Scientist: The target is small ribosomal subunit protein bS6 from unclassified Caldilineaceae.

Target sequence: MGRVQTRGRSGGLMSADTRTYELVYVLPPELRDLELENAHQEVLQVIDRNDGKIVFENSWGIRKLAYPIDKKTEGHYTMLHIDLDPSKVVDVERLLNLSENVMRYLIIRDPVA

Starting antibody Fv: VH: EVQLVESGGGLIQPGGSLRLSCAASGLTFKDYLMSWVRQAPGKGLEWVSVIGRRGGTEYADSVKGRFTISRDNSKNTLYLQMNSLRAEDTAVYYCARLKPSEGSWGQGTLVTVSS VL: DIQMTQSPSSLSASVGDRVTITCQASQDIYNNLNWYQQKPGKAPKLLIYDASTLRTGVPSRFSGSGSGTDFTFTISSLQPEDIATYYCQQDYDFPYTFGQGTRLEIK

Structure prediction before any mutation:
């Protein structure tokens, strides 16, 4: 973490310090308009705070959950591709786990990166 | 109706330990992020700690290493284990859900750390 | 840690007055700012979240504005029951932090 805003760990160029990840997250289905946009921005702010870069964003809209969360059976799904230092993934996950509006998330490394 | 009731406060000497409890009712406790917030007499509010649905935690620097937040979802209860207590830990301790649209606060329990 | 600075620290006003309290964050927190009211002996009560959104049931005389680092809380026409201490609080990053509070009294 110290020199990690850095660079040295990948053993190479600055671009080798980041990798592309797919992040899918689910927001409460009752959020609309400004509240939905604010909740979405909170997720983007977690990524930005950890020096991540949004490469691609796709909203899947309302979809069903495999099992209920807080009595909800559906939610707003969003998929992001993000460039992020691998050492920061755990920090992003920790913050998403402590985000009240994030019902569920999944981060995986982009296998075709 | 959501209710949060703190207990376990009292008078303790410096260096001592106390465990606070917060009994929750009227909500699906296991799905909530829960926090402790404290307020020294005559002073402002200070956030102390949060615990997530799956047990992740964060602490204010002033208590890190001395306090431990935990939860027992089967009992709908939030805990704060306070060790190595200091005079500056004297405060009313509130149990809270800090989700703005749906959040709630308990009435608080007083902890006094004095010889 | 993000420092929150409120101004003024105390304020006296008459019923019917417009009251303004400001809050400044030590860094950009976007709109991640809440306003609480606390009456003596009681737990804090959330009035405004996301800088400007009134919580359900809060009277419309209360309002909030601002983004980034500078935020304003306003009571458009002060009522006797508004005697309290008011706190801003950021929920952008841990540790969450509160302003030092503004004590509001009626003249």
């Amino acid at each position: 973490m110290g020199r990690v805003q850095t660079r040295g760990r990948s053993g190479g160029l600055m671009s080798a310090d980041t990798r592309t990840y797919e992040l899918v997250y689910v927001l409460p289905p009752e959020l609309r308009d400004l509240e939905l946009e604010n909740a979405h921005q909170e997720v983007l702010q977690v990524i930005d705070r950890n020096d991540g870069k949004i490469v691609f964003e796709n909203s899947w809209g309302i979809r069903k959950l495999a099992y209920p969360i807080d009595k909800k059976t559906e939610g707003h799904y969003t998929m992001l591709h993000i460039d992020l230092d691998p050492s920061k993934v755990v920090d992003v996950e920790r913050l998403l786990n402590l985000s009240e509006n994030v019902m569920r998330y999944l981060i995986i490394r982009d296998p075709v990166a | 109706e959501v209710q949060l009731v703190e207990s376990g406060g009292g008078l303790i000497q410096p260096g001592g330990s106390l465990r606070l409890s917060c009994a929750a009712s009227g909500l699906t406790f296991k799905d909530y992020l829960m926090s402790w917030v404290r307020q020294a007499p005559g002073k402002g509010l200070e956030w102390v700690s949060v615990i997530g649905r799956r047990g992740g935690t964060e602490y204010a620097d002033s208590v890190k290493g001395r306090f431990t937040i935990s939860r027992d979802n089967s009992k709908n209860t939030l805990y704060l284990q306070m060790n190595s207590l200091r005079a500056e830990d004297t405060a009313v301790y509130y149990c809270a859900r800090l989700k703005p649209s749906e959040g709630s606060w308990g009435q608080g329990t007083l902890v006094t750390v004095s010889s | 840690d993000i420092q929150m600075t409120q101004s003024p620290s105390s304020l006296s006003a008459s019923v019917g007055d417009r009251v303004t309290i400001t809050c400044q964050a030590s860094q950009d927190i976007y709109n991640n700012l809440n306003w609480y009211q606390q009456k003596p002996g009681k737990a804090p009560k959330l009035l405004i979240y996301d800088a400007s959104t009134l919580r359900t049931g809060v009277p419309s005389r209360f309002s909030g504005s601002g983004s980034g680092t500078d935020f304003t809380f306003t009571i458009s026409s002060l009522q006797p029951e508004d005697i309290a201490t008011y706190y801003c609080q950021q929920d952008y990053d841990f540790p969450y932090t509160f302003g030092q509070g503004t004590r509001l009294e009626i003249k």

Colleague: None of these binders has been made or assayed, so every structure and outcome is a prediction.

Scientist: Numbering each chain sequentially, what does light Y30Q do?

Colleague: It is predicted to be deleterious. Light Tyr30, in CDR-L1, rests against target Gln45, and the glutamine design has no reliable pose. The ring may supply a broad packing surface that a flexible amide cannot.

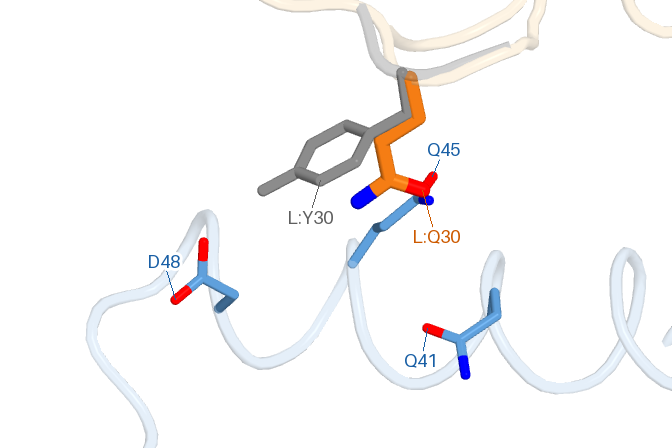
Light Y30Q overlaid on the earlier pose near target Gln41, Gln45 and Asp48, with the old side chain gray, the new one orange and target residues blue. Each close-up shows one of several predicted models, with close polar atoms joined by dashes; the discussion ignores those that don't recur across predictions.

Scientist: What about light D93Y?

Colleague: That is predicted to be strongly deleterious. Light Asp93, in CDR-L3, packs against target Arg49 and forms a salt bridge with it. Tyrosine removes the charge and adds bulk, and either might explain why the binder cannot be placed with confidence.

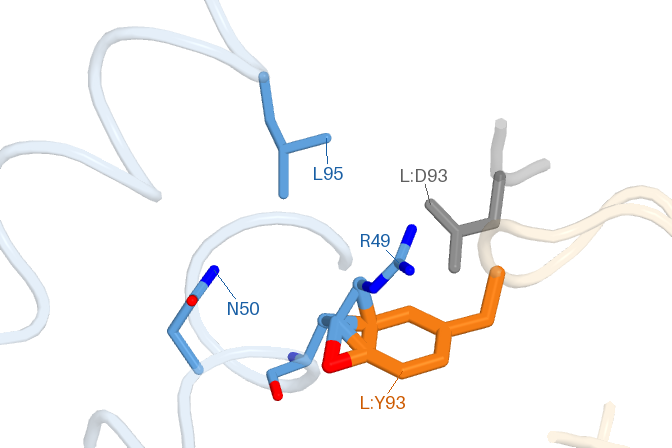
Light D93Y with target Arg49, Asn50 and Leu95.

Scientist: And heavy Y32D?

Colleague: The prediction is strongly deleterious. Heavy Tyr32, in CDR-H1, only grazes target Asp70, and the new design has no dependable pose. I suspect repulsion, since heavy Asp31 already sits near that acidic residue and this adds another negative charge.

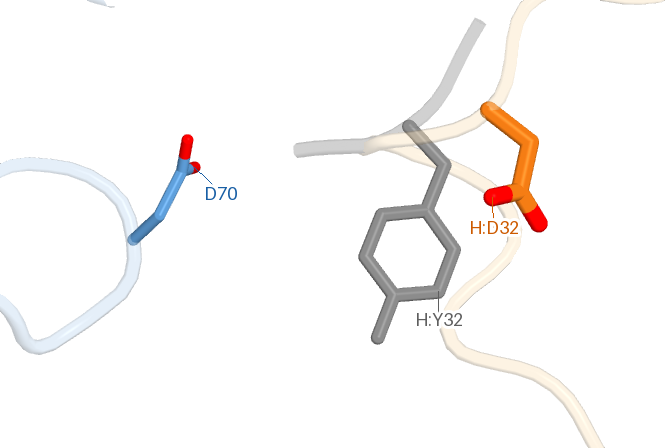
Heavy Y32D beside target Asp70.

Scientist: How does light Y30G fare?

Colleague: It is predicted to be highly deleterious, leaving the pose uncertain. Glycine removes the side chain that meets target Gln45 and may loosen the loop. Together with the glutamine result, that suggests the ring matters.

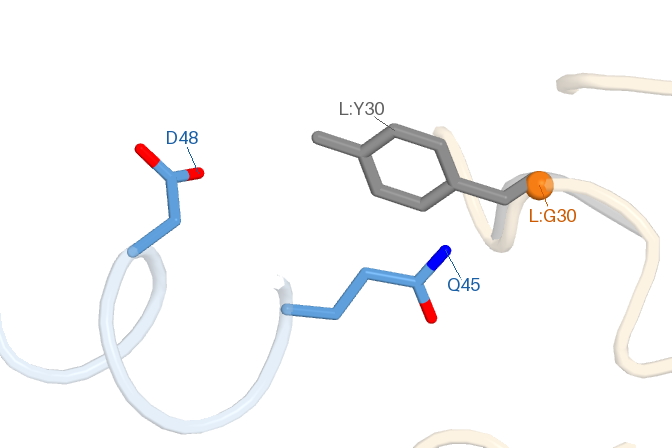
Light Y30G overlaid on the earlier pose, with target Gln45 and Asp48.

Scientist: What happens with heavy E102R/light F94L?

Colleague: The pair is predicted to be strongly deleterious. Heavy Glu102, in CDR-H3, lies near target Glu30, so arginine could in principle relieve repulsion. Light Phe94, in CDR-L3, covers target Leu95 and Leu98, and leucine offers less surface. No trustworthy pose emerges, and I cannot divide the blame.

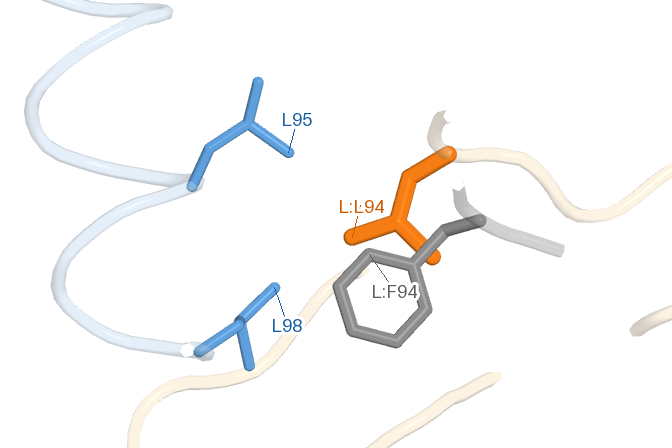
Light F94L with target Leu95 and Leu98.

Scientist: Suppose the ring stays, with light F94Y?

Colleague: That is predicted to be deleterious, with no clear binding arrangement. Tyrosine adds only a hydroxyl, but a polar group may be awkward to bury against target Leu95 and Leu98.

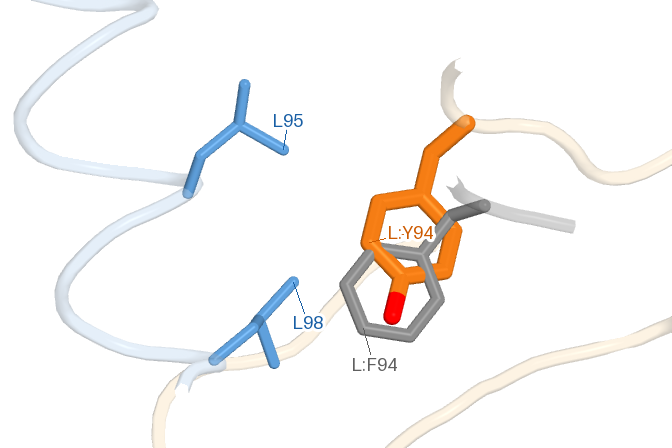
Light F94Y near target Leu95 and Leu98.

Scientist: And light F94M?

Colleague: Methionine is predicted to be strongly deleterious, again without a reliable pose. It is hydrophobic but flexible, so the two target leucines seem to favor a flat, wholly nonpolar ring. The starting antibody remains the working design.

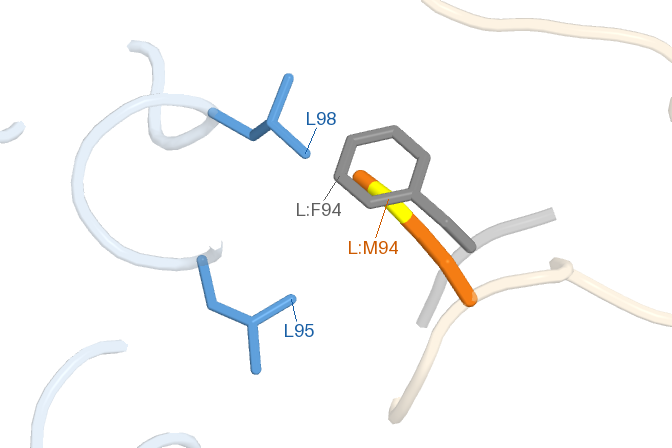
Light F94M alongside target Leu95 and Leu98.

Scientist: What does heavy Y32V/light Y92S give?

Colleague: This pair is predicted to be beneficial and becomes the working design. Light Tyr92, in CDR-L3, packs against target Gln45 and Arg49, with a backbone hydrogen bond to the latter. Serine gives up the packing but still hydrogen-bonds to Arg49. Heavy position 32 goes from brushing target Asp70 to brushing Glu100.

Elsewhere, the heavy Leu33 backbone bonds to target Glu100, heavy Lys99 bonds to target Asn101, and heavy Glu58 packs against target Arg94. Heavy Arg53 loses its bond to the Glu100 backbone, and light Asp50 no longer sits close to the like charge of target Glu42. Smaller side chains may let the binder settle differently, but neither substitution can be credited alone.

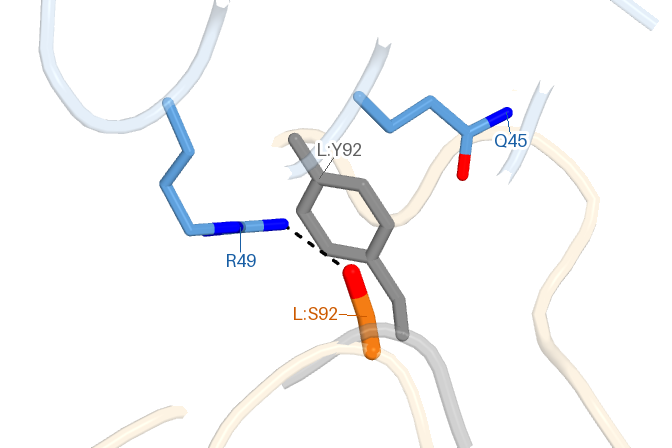
Light Y92S with target Gln45 and Arg49.

Scientist: From there, what about heavy R53N?

Colleague: It is predicted to be beneficial, so it joins the working design. Heavy Arg53, in CDR-H2, hydrogen-bonds to the backbone of target Val102, whereas asparagine just skims target Glu100. Neighboring heavy Arg54 takes over the Val102 bond, adds one to the target Leu96 backbone and packs against target Asn97. The shorter residue may give it room, apparently outweighing the lost contacts of heavy Asp31 with target Asp70 and heavy Lys99 with target Glu100 and Asn101.

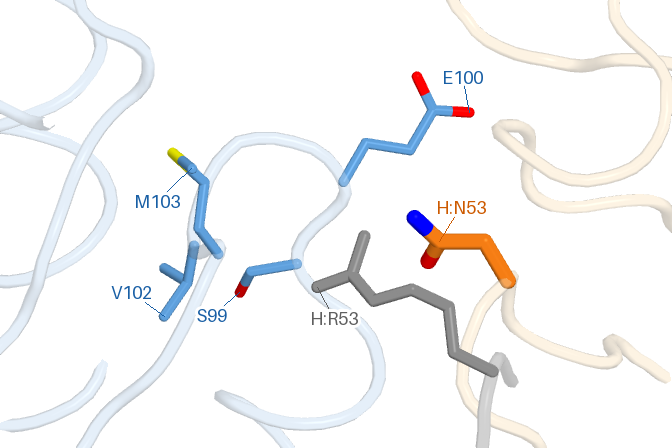
Heavy R53N with target Ser99, Glu100, Val102 and Met103.

Scientist: How about heavy N53Y/light D93S?

Colleague: Together they are predicted to be strongly deleterious, and the pose becomes uncertain. Tyrosine puts bulk where heavy Asn53 lightly meets target Glu100, perhaps crowding heavy Arg54. Serine shortens and neutralizes light Asp93, which lies against target Arg49. Either could be responsible.

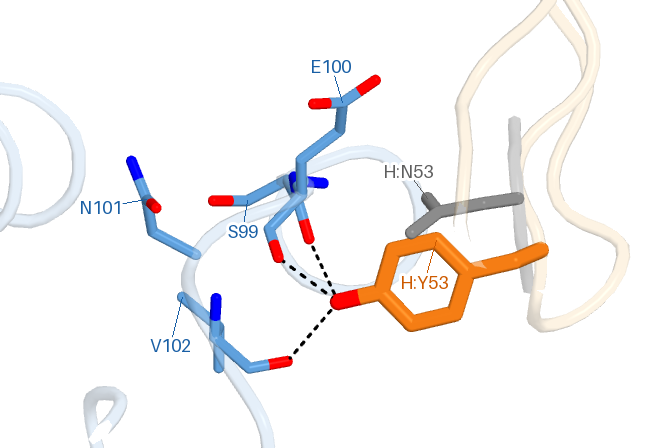
Heavy N53Y near target Ser99, Glu100, Asn101 and Val102.

Scientist: And light N32Q/S92D?

Colleague: The predicted effect is deleterious. Light Asp92 replaces serine's hydrogen bond to target Arg49 with packing and a salt bridge. However, light Asn32 in CDR-L1 hydrogen-bonds to target Gln45, and the longer glutamine hardly reaches a contact there. Light Tyr30 also loses its packing on Gln45. The new charge pair seems not to repay those losses.

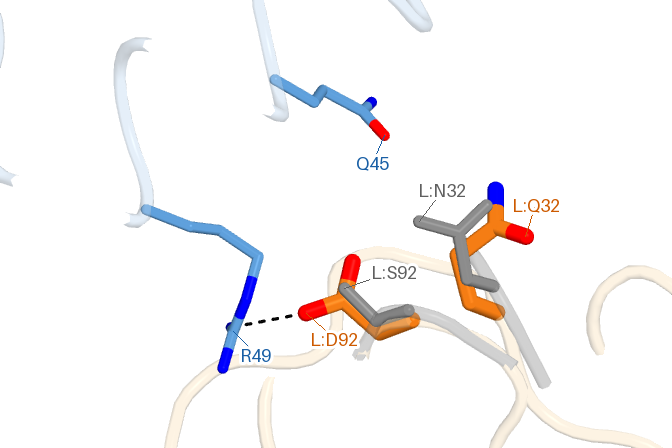
Light N32Q/S92D with target Gln45 and Arg49.

Scientist: What does heavy G56A do?

Colleague: Alanine is predicted to be beneficial and is carried forward. Heavy Gly56, in CDR-H2, scarcely meets target Leu98, while alanine packs against both Asn97 and Leu98, probably filling a small gap with its methyl group. Heavy Asn53 gains a hydrogen bond to the target Glu100 backbone, although heavy Arg54 stops packing against Asn97.

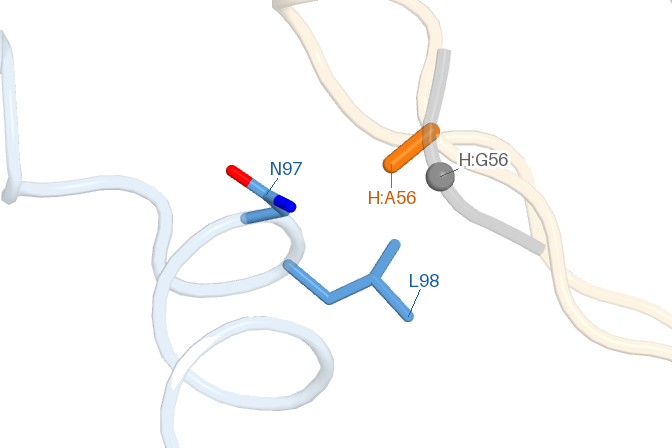
Heavy G56A beside target Asn97 and Leu98.

Scientist: What if that side chain grows, with heavy A56I?

Colleague: That is predicted to be deleterious. Isoleucine contacts the same target residues, but heavy Val50 loses target Leu98 and heavy Asn53 loses its bond to target Glu100. The branched side chain may overfill the gap and push its neighbors away, so alanine stays.

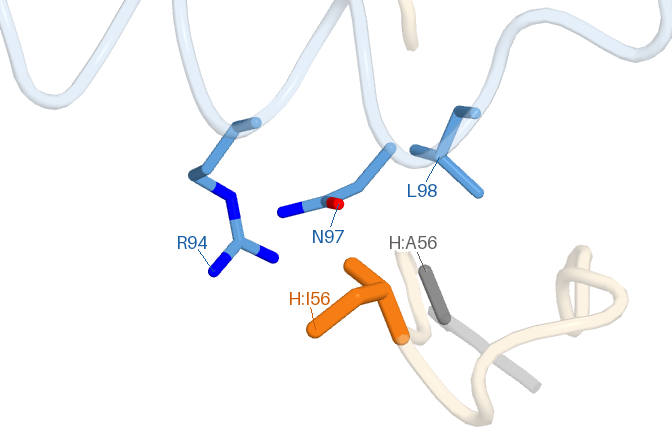
Heavy A56I with target Arg94, Asn97 and Leu98.

Scientist: And light S92Q?

Colleague: Glutamine is predicted to be deleterious. It packs against target Arg49, which light Ser92 only brushes in the working design, but light Tyr30 loses its packing on target Gln45. The design with light Asp92 shows the same loss, so I infer that changes here can unsettle CDR-L1. Size alone does not explain it, since the original tyrosine allows that packing.

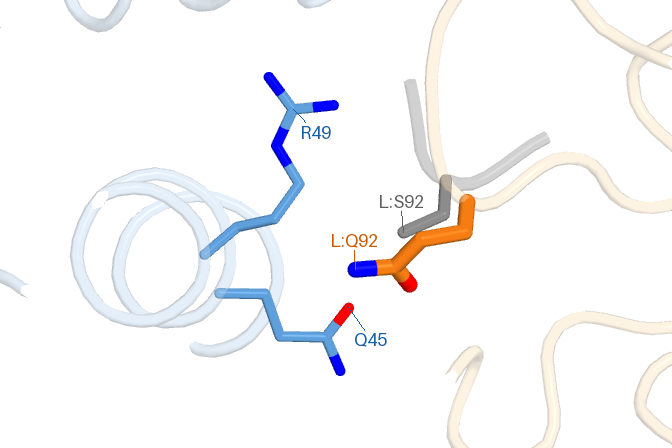
Light S92Q near target Gln45 and Arg49.

Scientist: How does heavy I51F compare?

Colleague: It is predicted to be neutral and is not kept. Heavy Ile51, in CDR-H2, has only a glancing contact with target Leu98, and phenylalanine has no consistent one. Heavy Val32 and Asn53 gain packing against target Glu100, while heavy Lys30 loses a salt bridge to target Asp70 and light Phe94 loses target Leu95. These changes may roughly cancel.

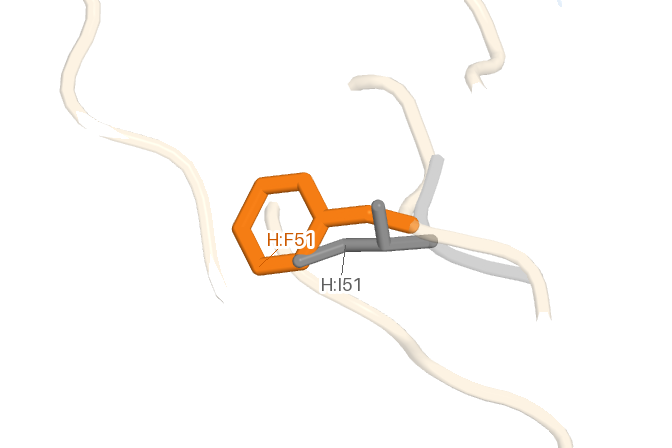
Heavy I51F, with no target residue near enough to be drawn.

Scientist: What about heavy R97F/light Y30F?

Colleague: The combination is predicted to be highly deleterious, with no dependable pose. Heavy Arg97, in CDR-H3, forms a salt bridge with target Glu100. Light Tyr30 now packs against target Gln45 and Asp48 and hydrogen-bonds to Asp48. Phenylalanine lacks both the arginine's charge and the tyrosine's hydroxyl, so either loss could matter.

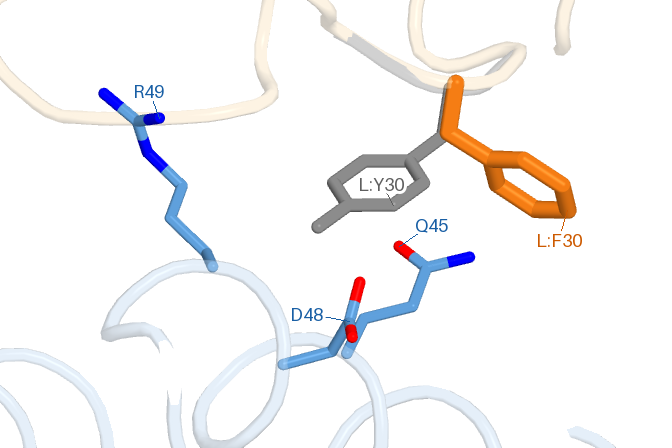
Light Y30F overlaid on the earlier pose, with target Gln45, Asp48 and Arg49.

Scientist: And heavy K99H/light D93Y?

Colleague: That design is predicted to be deleterious. Heavy position 99, in CDR-H3, only grazes target Glu100 with either residue. Light Tyr93 keeps the packing against target Arg49 but loses the salt bridge. The binder shifts, and heavy Glu58 stops packing against target Arg94. The earlier D93Y result makes me suspect the tyrosine, though histidine may contribute.

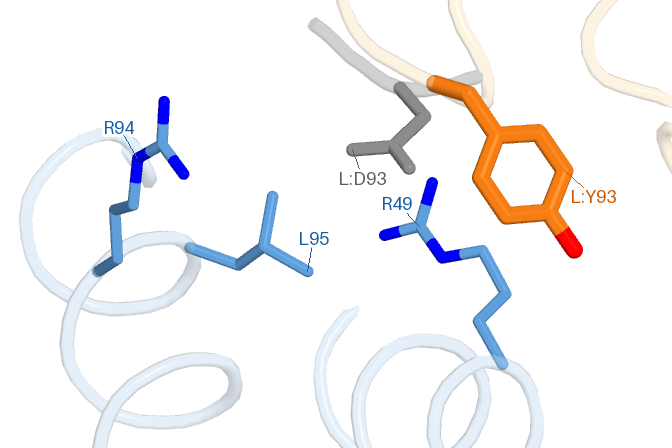
Light D93Y with target Arg49, Arg94 and Leu95.

Scientist: What does light D93I do?

Colleague: It is predicted to be deleterious. Isoleucine packs against target Arg49 without a salt bridge, while heavy Glu58 loses its packing on target Arg94 and light Phe94 loses target Leu95. Every uncharged replacement at this position comes with a worse prediction, suggesting that aspartate helps hold the surrounding contacts in place.

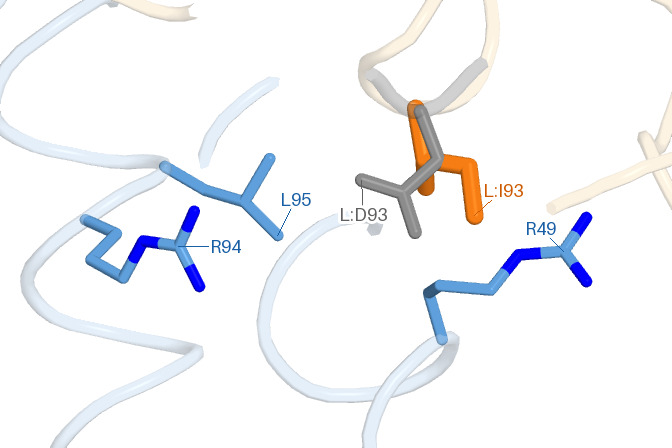
Light D93I near target Arg49, Arg94 and Leu95.

Scientist: Which design is best overall?

Colleague: The one carrying heavy Y32V/R53N/G56A and light Y92S. It is predicted to be a large improvement over the start, with moderate confidence in its interface.

Final sequence: VH: EVQLVESGGGLIQPGGSLRLSCAASGLTFKDVLMSWVRQAPGKGLEWVSVIGNRGATEYADSVKGRFTISRDNSKNTLYLQMNSLRAEDTAVYYCARLKPSEGSWGQGTLVTVSS VL: DIQMTQSPSSLSASVGDRVTITCQASQDIYNNLNWYQQKPGKAPKLLIYDASTLRTGVPSRFSGSGSGTDFTFTISSLQPEDIATYYCQQDSDFPYTFGQGTRLEIK

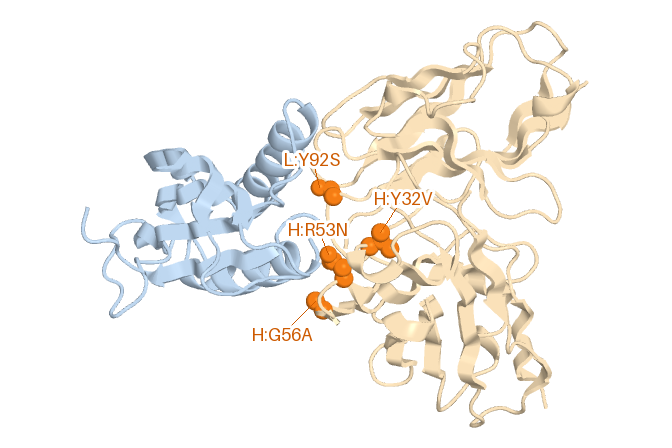
The final complex, with the target pale blue, the binder pale orange and the substituted side chains as orange spheres.

Scientist: So what does this target want from a binder?

Colleague: The predictions favor nonpolar cover for target Leu95 and Leu98, with phenylalanine at light 94 and heavy Leu33, Val50 and a small Ala56 around Leu98. They favor complementary charges: light Asp93 with target Arg49, heavy Glu58 with target Arg94, heavy Arg97 with target Glu100, and heavy Lys30 with target Asp70. Of those, only Asp93 is probed on its own.

Target Gln45 and Asp48 suit light Tyr30, with light Asn32 hydrogen-bonding to Gln45. The target backbone from Leu96 to Val102 suits heavy Arg54 beside a compact Asn53. Heavy Val32 and light Ser92 are favored as a pair.

The predictions argue against extra negative charge near target Asp70, bulk at heavy 56, and replacing light Tyr30, Asp93 or Phe94. They also discourage gaining a contact at light 92 at the expense of the packing on target Gln45.